Changes to a Helical Minibinder for a B30.2/SPRY Domain

The target is a B30.2/SPRY domain-containing protein from a bilaterian animal, and the binder is a 90-residue helical miniprotein.

Target sequence: MGQKVPGGIKTVDMRDPAFRPLKLELQALDCTKPARLDMLLDMPPAAPEVQVQHSWNNDDRSLNIFVKEDNKLVFHRHPVAQSTDAIRGRVGYTRGLHVWEISWAMRQRGTHAVVGVATGDAPLHSVGYTALVGNNHESWGWDLGRNKLYHDGKNQPGKTYPAFLEPDETFIVPDSFLVVLDMDEGTLSFIVDGQYLGVAFRGLKGKKLYPVVSAVWGHCEIRIRYINGLDPPHTLREPPRRCHVSWGTACGHAPGV

Starting binder: GEEDFSEENQERIRRLRELKAEAQRKLDEGDPGSLQEMKAEMEQEVREEIEDLWENEEDEEIADRVTRILWRILIEAADMIQAHADEDNN

The site is formed mostly by target loops. Binder helix 2 initially lies against the target's Tyr129, Trp217 and Arg107, while helix 3 runs past Met106, Thr111 and Arg146. All structures and binding outcomes here are computational estimates, and none has been measured. Each step changes the binder's baseline, the best design so far.

Step 1. R47K and I50V alter helix 2, where Arg47 meets target Trp217 and Gly218 and Ile50 meets Arg107. R68I replaces a helix 3 arginine beside target Met106 and Ile172. The predicted gain is large, and all three are kept. The pose shifts: Lys47 retains Trp217, Val50 retains Arg107, and Ile68 rests on Met106. Isoleucine plausibly suits this nonpolar patch better than arginine, although no change is isolated.

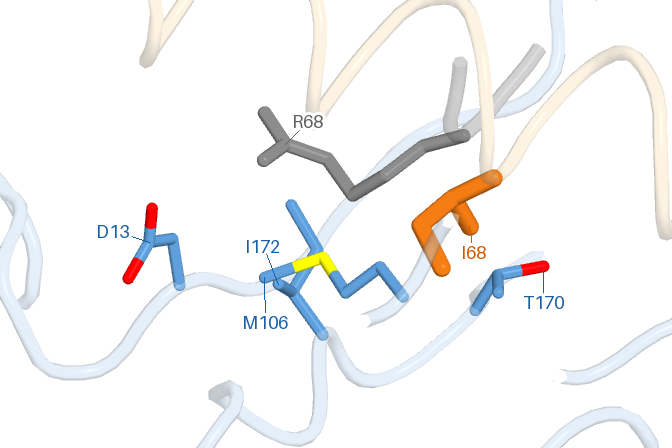
R68I near target Asp13, Met106, Thr170 and Ile172, with the old side chain gray, the new one orange and target residues blue. In every panel, a dashed line is a polar contact in that particular model; the text follows the consensus of the predictions, so the two can differ.

Step 2. E43F replaces a helix 2 glutamate against target Tyr129. On helix 3, L74Y and D79E alter a contact with target Thr111 and a salt bridge to Arg146. The modelled interaction gets much weaker, and the baseline stands. No reliable pose emerges, so crowding by a new ring and a mispositioned carboxylate remain conjectures.

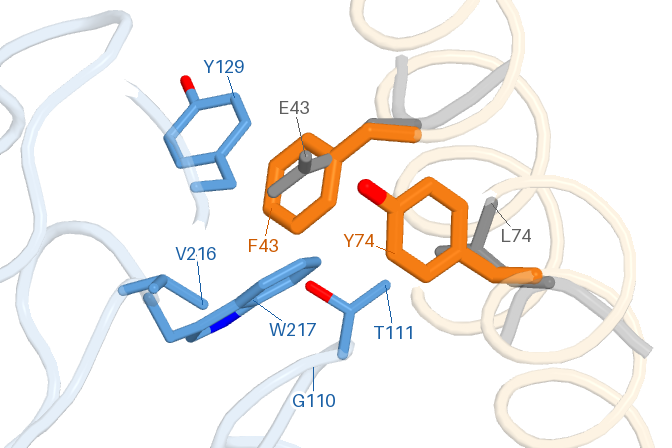
E43F and L74Y laid onto the earlier pose, with target Thr111, Tyr129 and Trp217.

Step 3. A40Q and K47N on helix 2 accompany I69F on helix 3. Ala40 has no stable partner, Lys47 touches target Trp217, and Ile69 grazes target Ile9. The set is expected to reduce affinity and is dropped. Gln40 hydrogen-bonds to target Gln82, Asn47 retains Trp217, and Phe69 covers Ile9 and Thr11, so the contacts leave the loss unexplained.

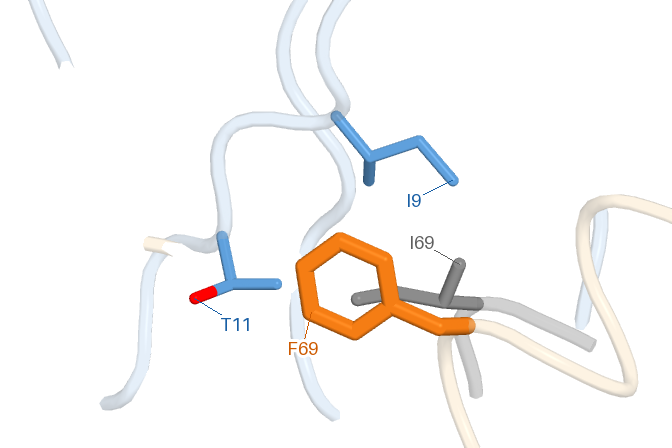
I69F beside target Ile9 and Thr11.

Step 4. R17M replaces a helix 1 arginine against target Gly7, I69T alters the light contact with target Ile9, and D79N changes the partner of target Arg146. A large predicted loss rules them out. The binder cannot be placed with confidence. Asparagine lacks the charge for a salt bridge, which may contribute.

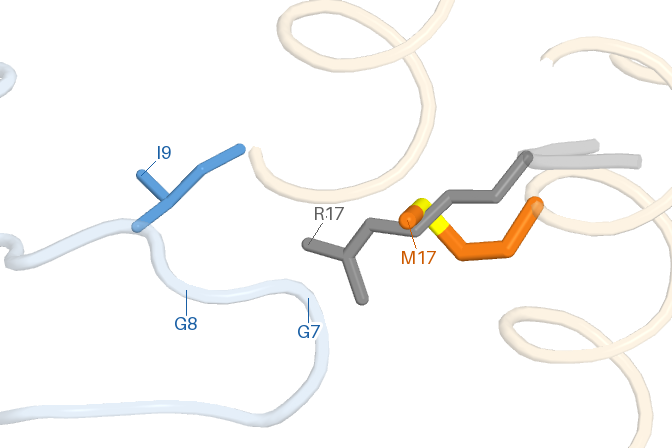
R17M beside target Gly7, Gly8 and Ile9.

Step 5. R17I alone replaces the arginine against target Gly7. It is expected to enhance affinity and joins the baseline. Ile17 settles on target Pro6, while binder Ile13 and Phe5 gain contacts with Pro6 and Val5, respectively. A branched hydrocarbon probably suits this nonpolar stretch better than a long, charged side chain.

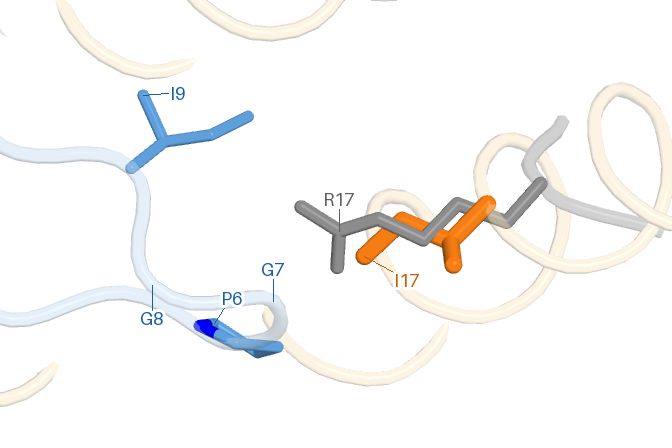
R17I beside target Pro6, Gly7, Gly8 and Ile9.

Step 6. R65N, W71T and D79Q all alter helix 3. Arg65 and Asp79 form salt bridges with target Asp13 and Arg146, while Trp71 hydrogen-bonds to the target's Met106 backbone and touches Gly110 and Trp217. Predicted affinity falls sharply, and none is retained. The binder adopts a different pose, with Asn65 at target Thr111 and Arg146, Thr71 at Thr170, and Gln79 at Met106. Removing these anchors together probably unseats the helix.

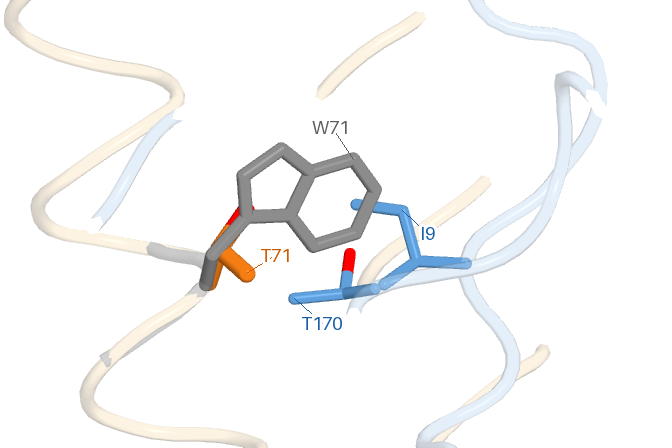
W71T with target Ile9 and Thr170, the old binder laid onto the new pose.

Step 7. P32A in a loop and V46A on helix 2 affect residues without lasting target contacts, while K47E reverses a charge beside target Trp217. The modelled interaction is essentially unchanged, as is the baseline. Neither alanine finds a partner, and Glu47 still touches Trp217, suggesting that this contact depends little on charge.

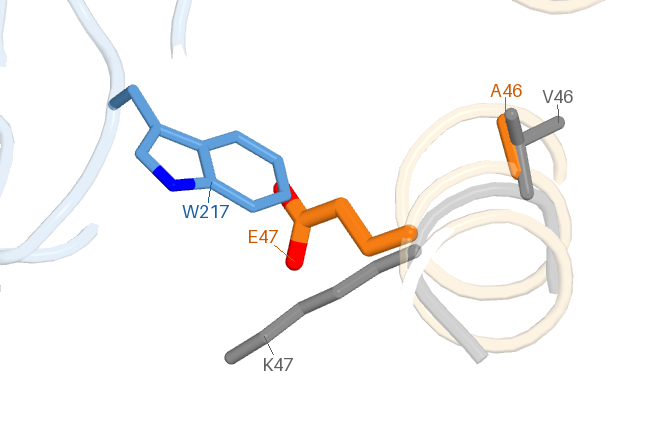
K47E and V46A with target Trp217.

Step 8. E43Q alters the contact with target Tyr129, and W71R replaces the ring beside Met106, Gly110 and Trp217. R72Q, also on helix 3, replaces a hydrogen-bond donor to target Gly145, Asn147 and Thr170. Predicted affinity holds level, so the baseline stays. In a shifted pose, Gln43 hydrogen-bonds to target Thr111 and Val216, Gln72 touches Ile9 and Thr170, and Arg71 approaches the like-charged Arg109. New bonds may offset the missing ring.

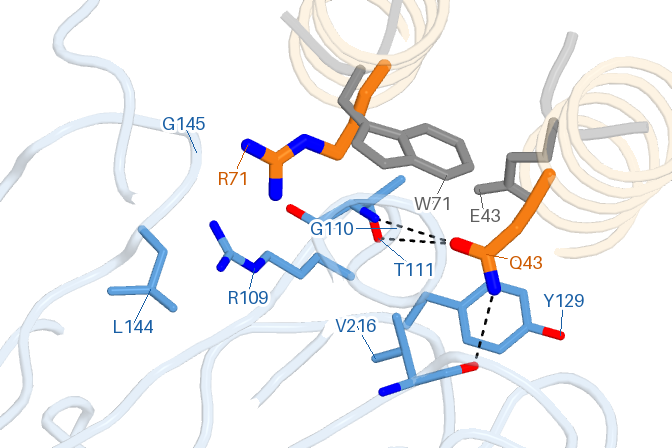
W71R and E43Q among target Arg109, Thr111, Tyr129 and Val216.

Step 9. R65N, I68L and I75E lie along helix 3. Arg65 pairs with target Asp13, Ile68 touches Met106 and Ile172, and Ile75 covers Thr111, Gly145 and Arg146. The result is a large predicted loss, and the set is discarded. No dependable pose is found. Burying a carboxylate at position 75 could be costly, but R65N also features in the loss at step 6.

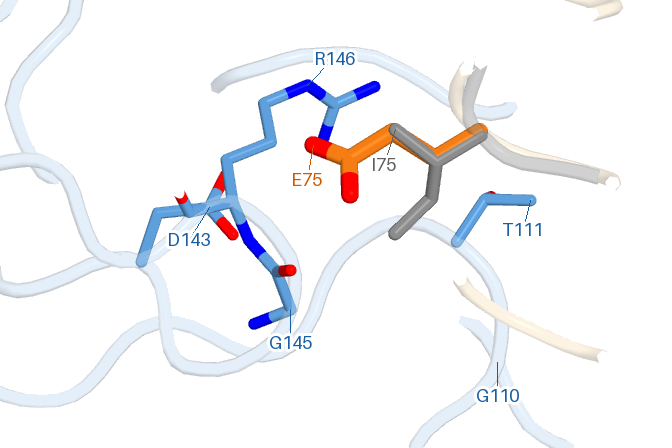
I75E laid onto the earlier pose, with target Thr111, Gly145 and Arg146.

Step 10. Q36M replaces a helix 2 glutamine hydrogen-bonded to target Gln82. No appreciable effect on affinity is predicted, and Gln36 stays. Met36 finds no regular partner, so the bond probably contributes little.

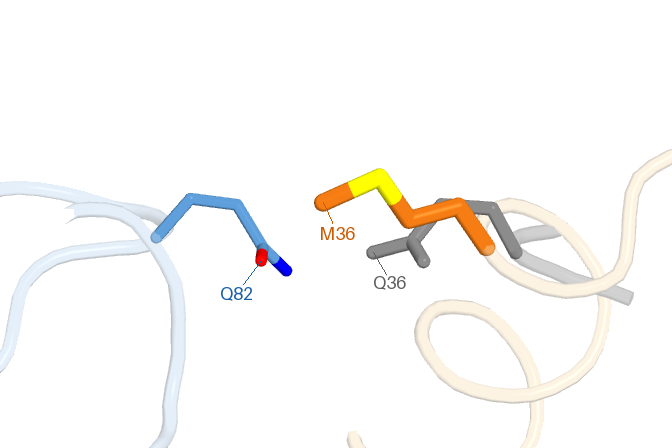
Q36M beside target Gln82.

Step 11. E43L alters the contact with target Tyr129. L74I and I75L exchange isomers against target Thr111, with Ile75 also touching Gly145 and Arg146. The modelled interaction gets weaker, and the changes are dropped. Leu43 adds Thr111 and Leu75 keeps the same partners, but Ile74 only brushes Thr111. Branching nearer the backbone may spoil the fit at position 74.

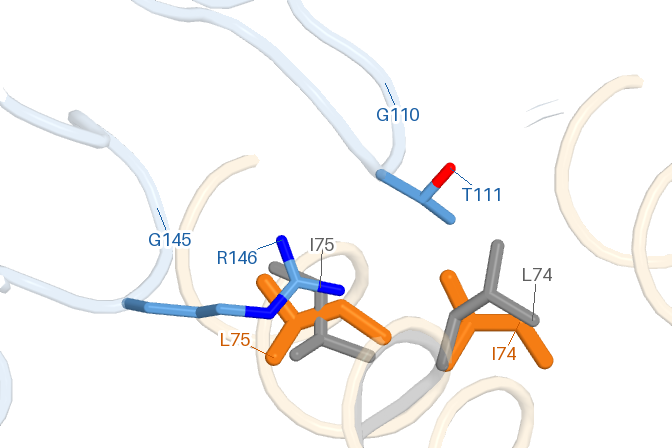
I75L and L74I against target Gly110, Thr111, Gly145 and Arg146.

Step 12. E43F revisits the glutamate against target Tyr129, alongside V46A and, on helix 3, A78H, both at positions without stable contacts. The combination brings a predicted gain and becomes the baseline. Phe43 spans target Thr111, Tyr129, Val216 and Trp217. His78 touches Thr111, His112 and Tyr129, hydrogen-bonding to the Tyr129 backbone, while Ala46 remains unengaged. The rings probably fill vacant space, though their contributions cannot be separated. The loss at step 2 therefore points toward L74Y or D79E.

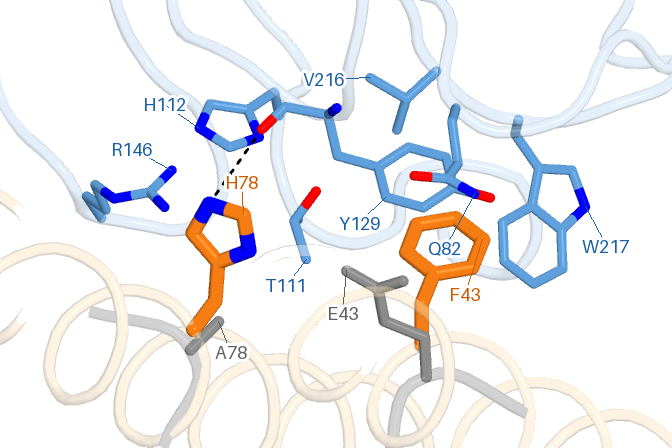
E43F and A78H among target Thr111, His112, Tyr129, Val216 and Trp217.

Step 13. W54Q replaces a helix 2 ring against target Arg107. I69S alters contacts with target Val5, Ile9 and Thr11, and R72T those with Ile9 and Thr170. Together they are expected to reduce affinity greatly and are rejected. The pose shifts: Gln54 still meets Arg107, Ser69 merely skims Val5 and Ile9, and Thr72 keeps only Ile9. Smaller side chains likely leave the interface underpacked.

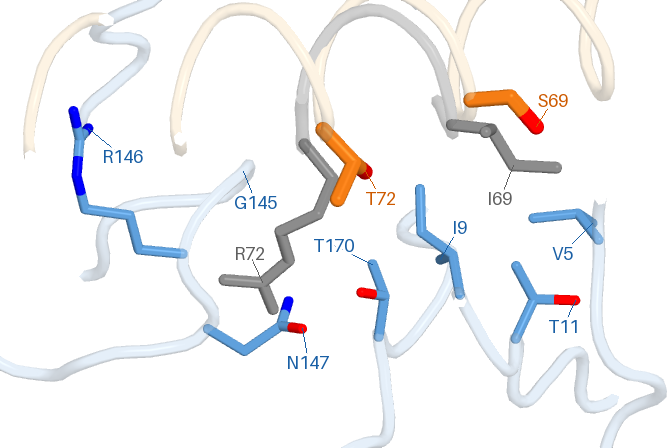
R72T and I69S near target Val5, Ile9, Thr11 and Thr170.

Step 14. F5M replaces a loop phenylalanine against target Val5. I68L alters contacts with target Met106 and Ile172, and I69L those with Val5, Ile9 and Thr11. Modelled affinity is much the same, leaving the baseline intact. Met5 disengages, Leu68 meets Thr170 and Ile172, and Leu69 retains Val5 and Ile9. Similar nonpolar bulk apparently suffices, making I68L an unlikely cause of the loss at step 9.

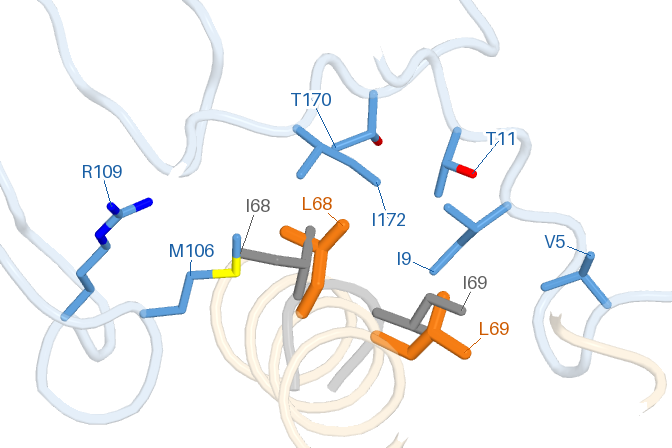
I68L and I69L near target Val5, Ile9, Met106, Thr170 and Ile172.

Step 15. E3D shortens a loop residue grazing target Gly2, Gln3 and Thr11. Q36K replaces the hydrogen-bond partner of target Gln82, and R65Q the arginine paired with Asp13 and Asp16. There is no clear predicted gain or loss, and none is adopted. Asp3 disengages, Lys36 touches Gln82, and Gln65 makes only glancing contacts. The Arg65 salt bridges thus seem dispensable, perhaps because water competes for them.

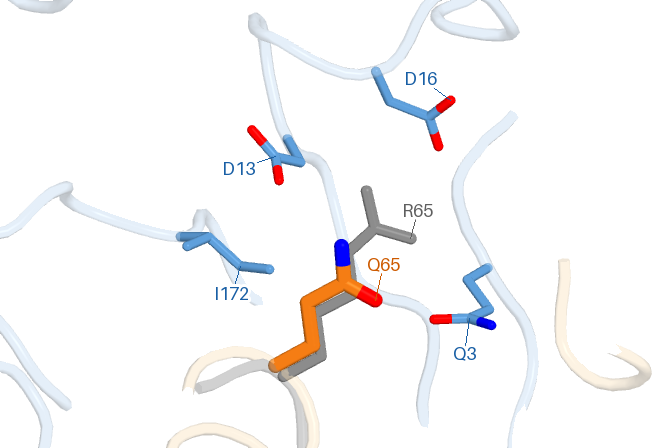
R65Q near target Gln3, Asp13, Asp16 and Ile172.

Step 16. E3K reverses the charge of the residue grazing target Gly2, Gln3 and Thr11. The modelled interaction neither strengthens nor weakens appreciably, and Glu3 stays. Lys3 forms a backbone hydrogen bond with target Gln3, but side-chain identity seems to matter little here.

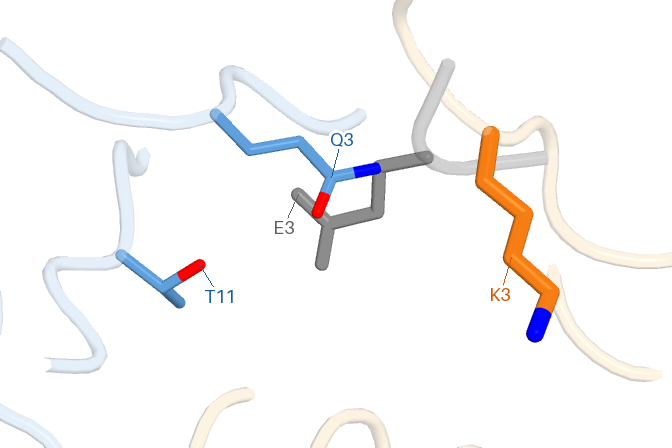
E3K near target Gln3 and Thr11.

The best design is that of step 12, carrying R17I, E43F, V46A, R47K, I50V, R68I and A78H. Its interface is confidently modelled, with a large predicted gain over the start.

Final binder: GEEDFSEENQERIRRLIELKAEAQRKLDEGDPGSLQEMKAEMFQEAKEEVEDLWENEEDEEIADRVTIILWRILIEAHDMIQAHADEDNN

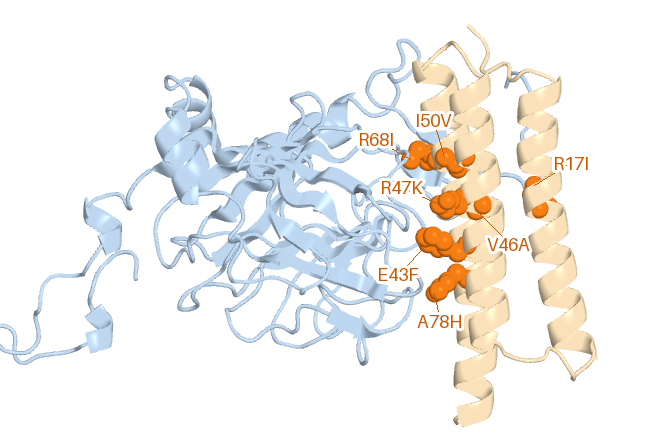
The final complex, with the target pale blue, the binder pale orange and side chains differing from the start as orange spheres.

The predictions favor nonpolar packing across this site: isoleucine at binder position 17 against target Pro6, and isoleucine or leucine at 68 and 69 near target Ile172 and Ile9. They also favor Phe43 and His78 together around target Tyr129, with binder Leu74 and Ile75 against target Thr111. Binder Trp54 and Trp71 both contact target Arg107, although Trp71 can be replaced when neighboring positions also change.

Binder Asp79, opposite target Arg146, appears worth preserving, since every replacement accompanies a large predicted loss, albeit never alone. With the same caveat, the predictions discourage small polar residues at binder positions 69 and 71, phenylalanine at 69, tyrosine or isoleucine at 74, glutamate at 75 and asparagine at 65. Binder positions 3 and 36 offer more freedom.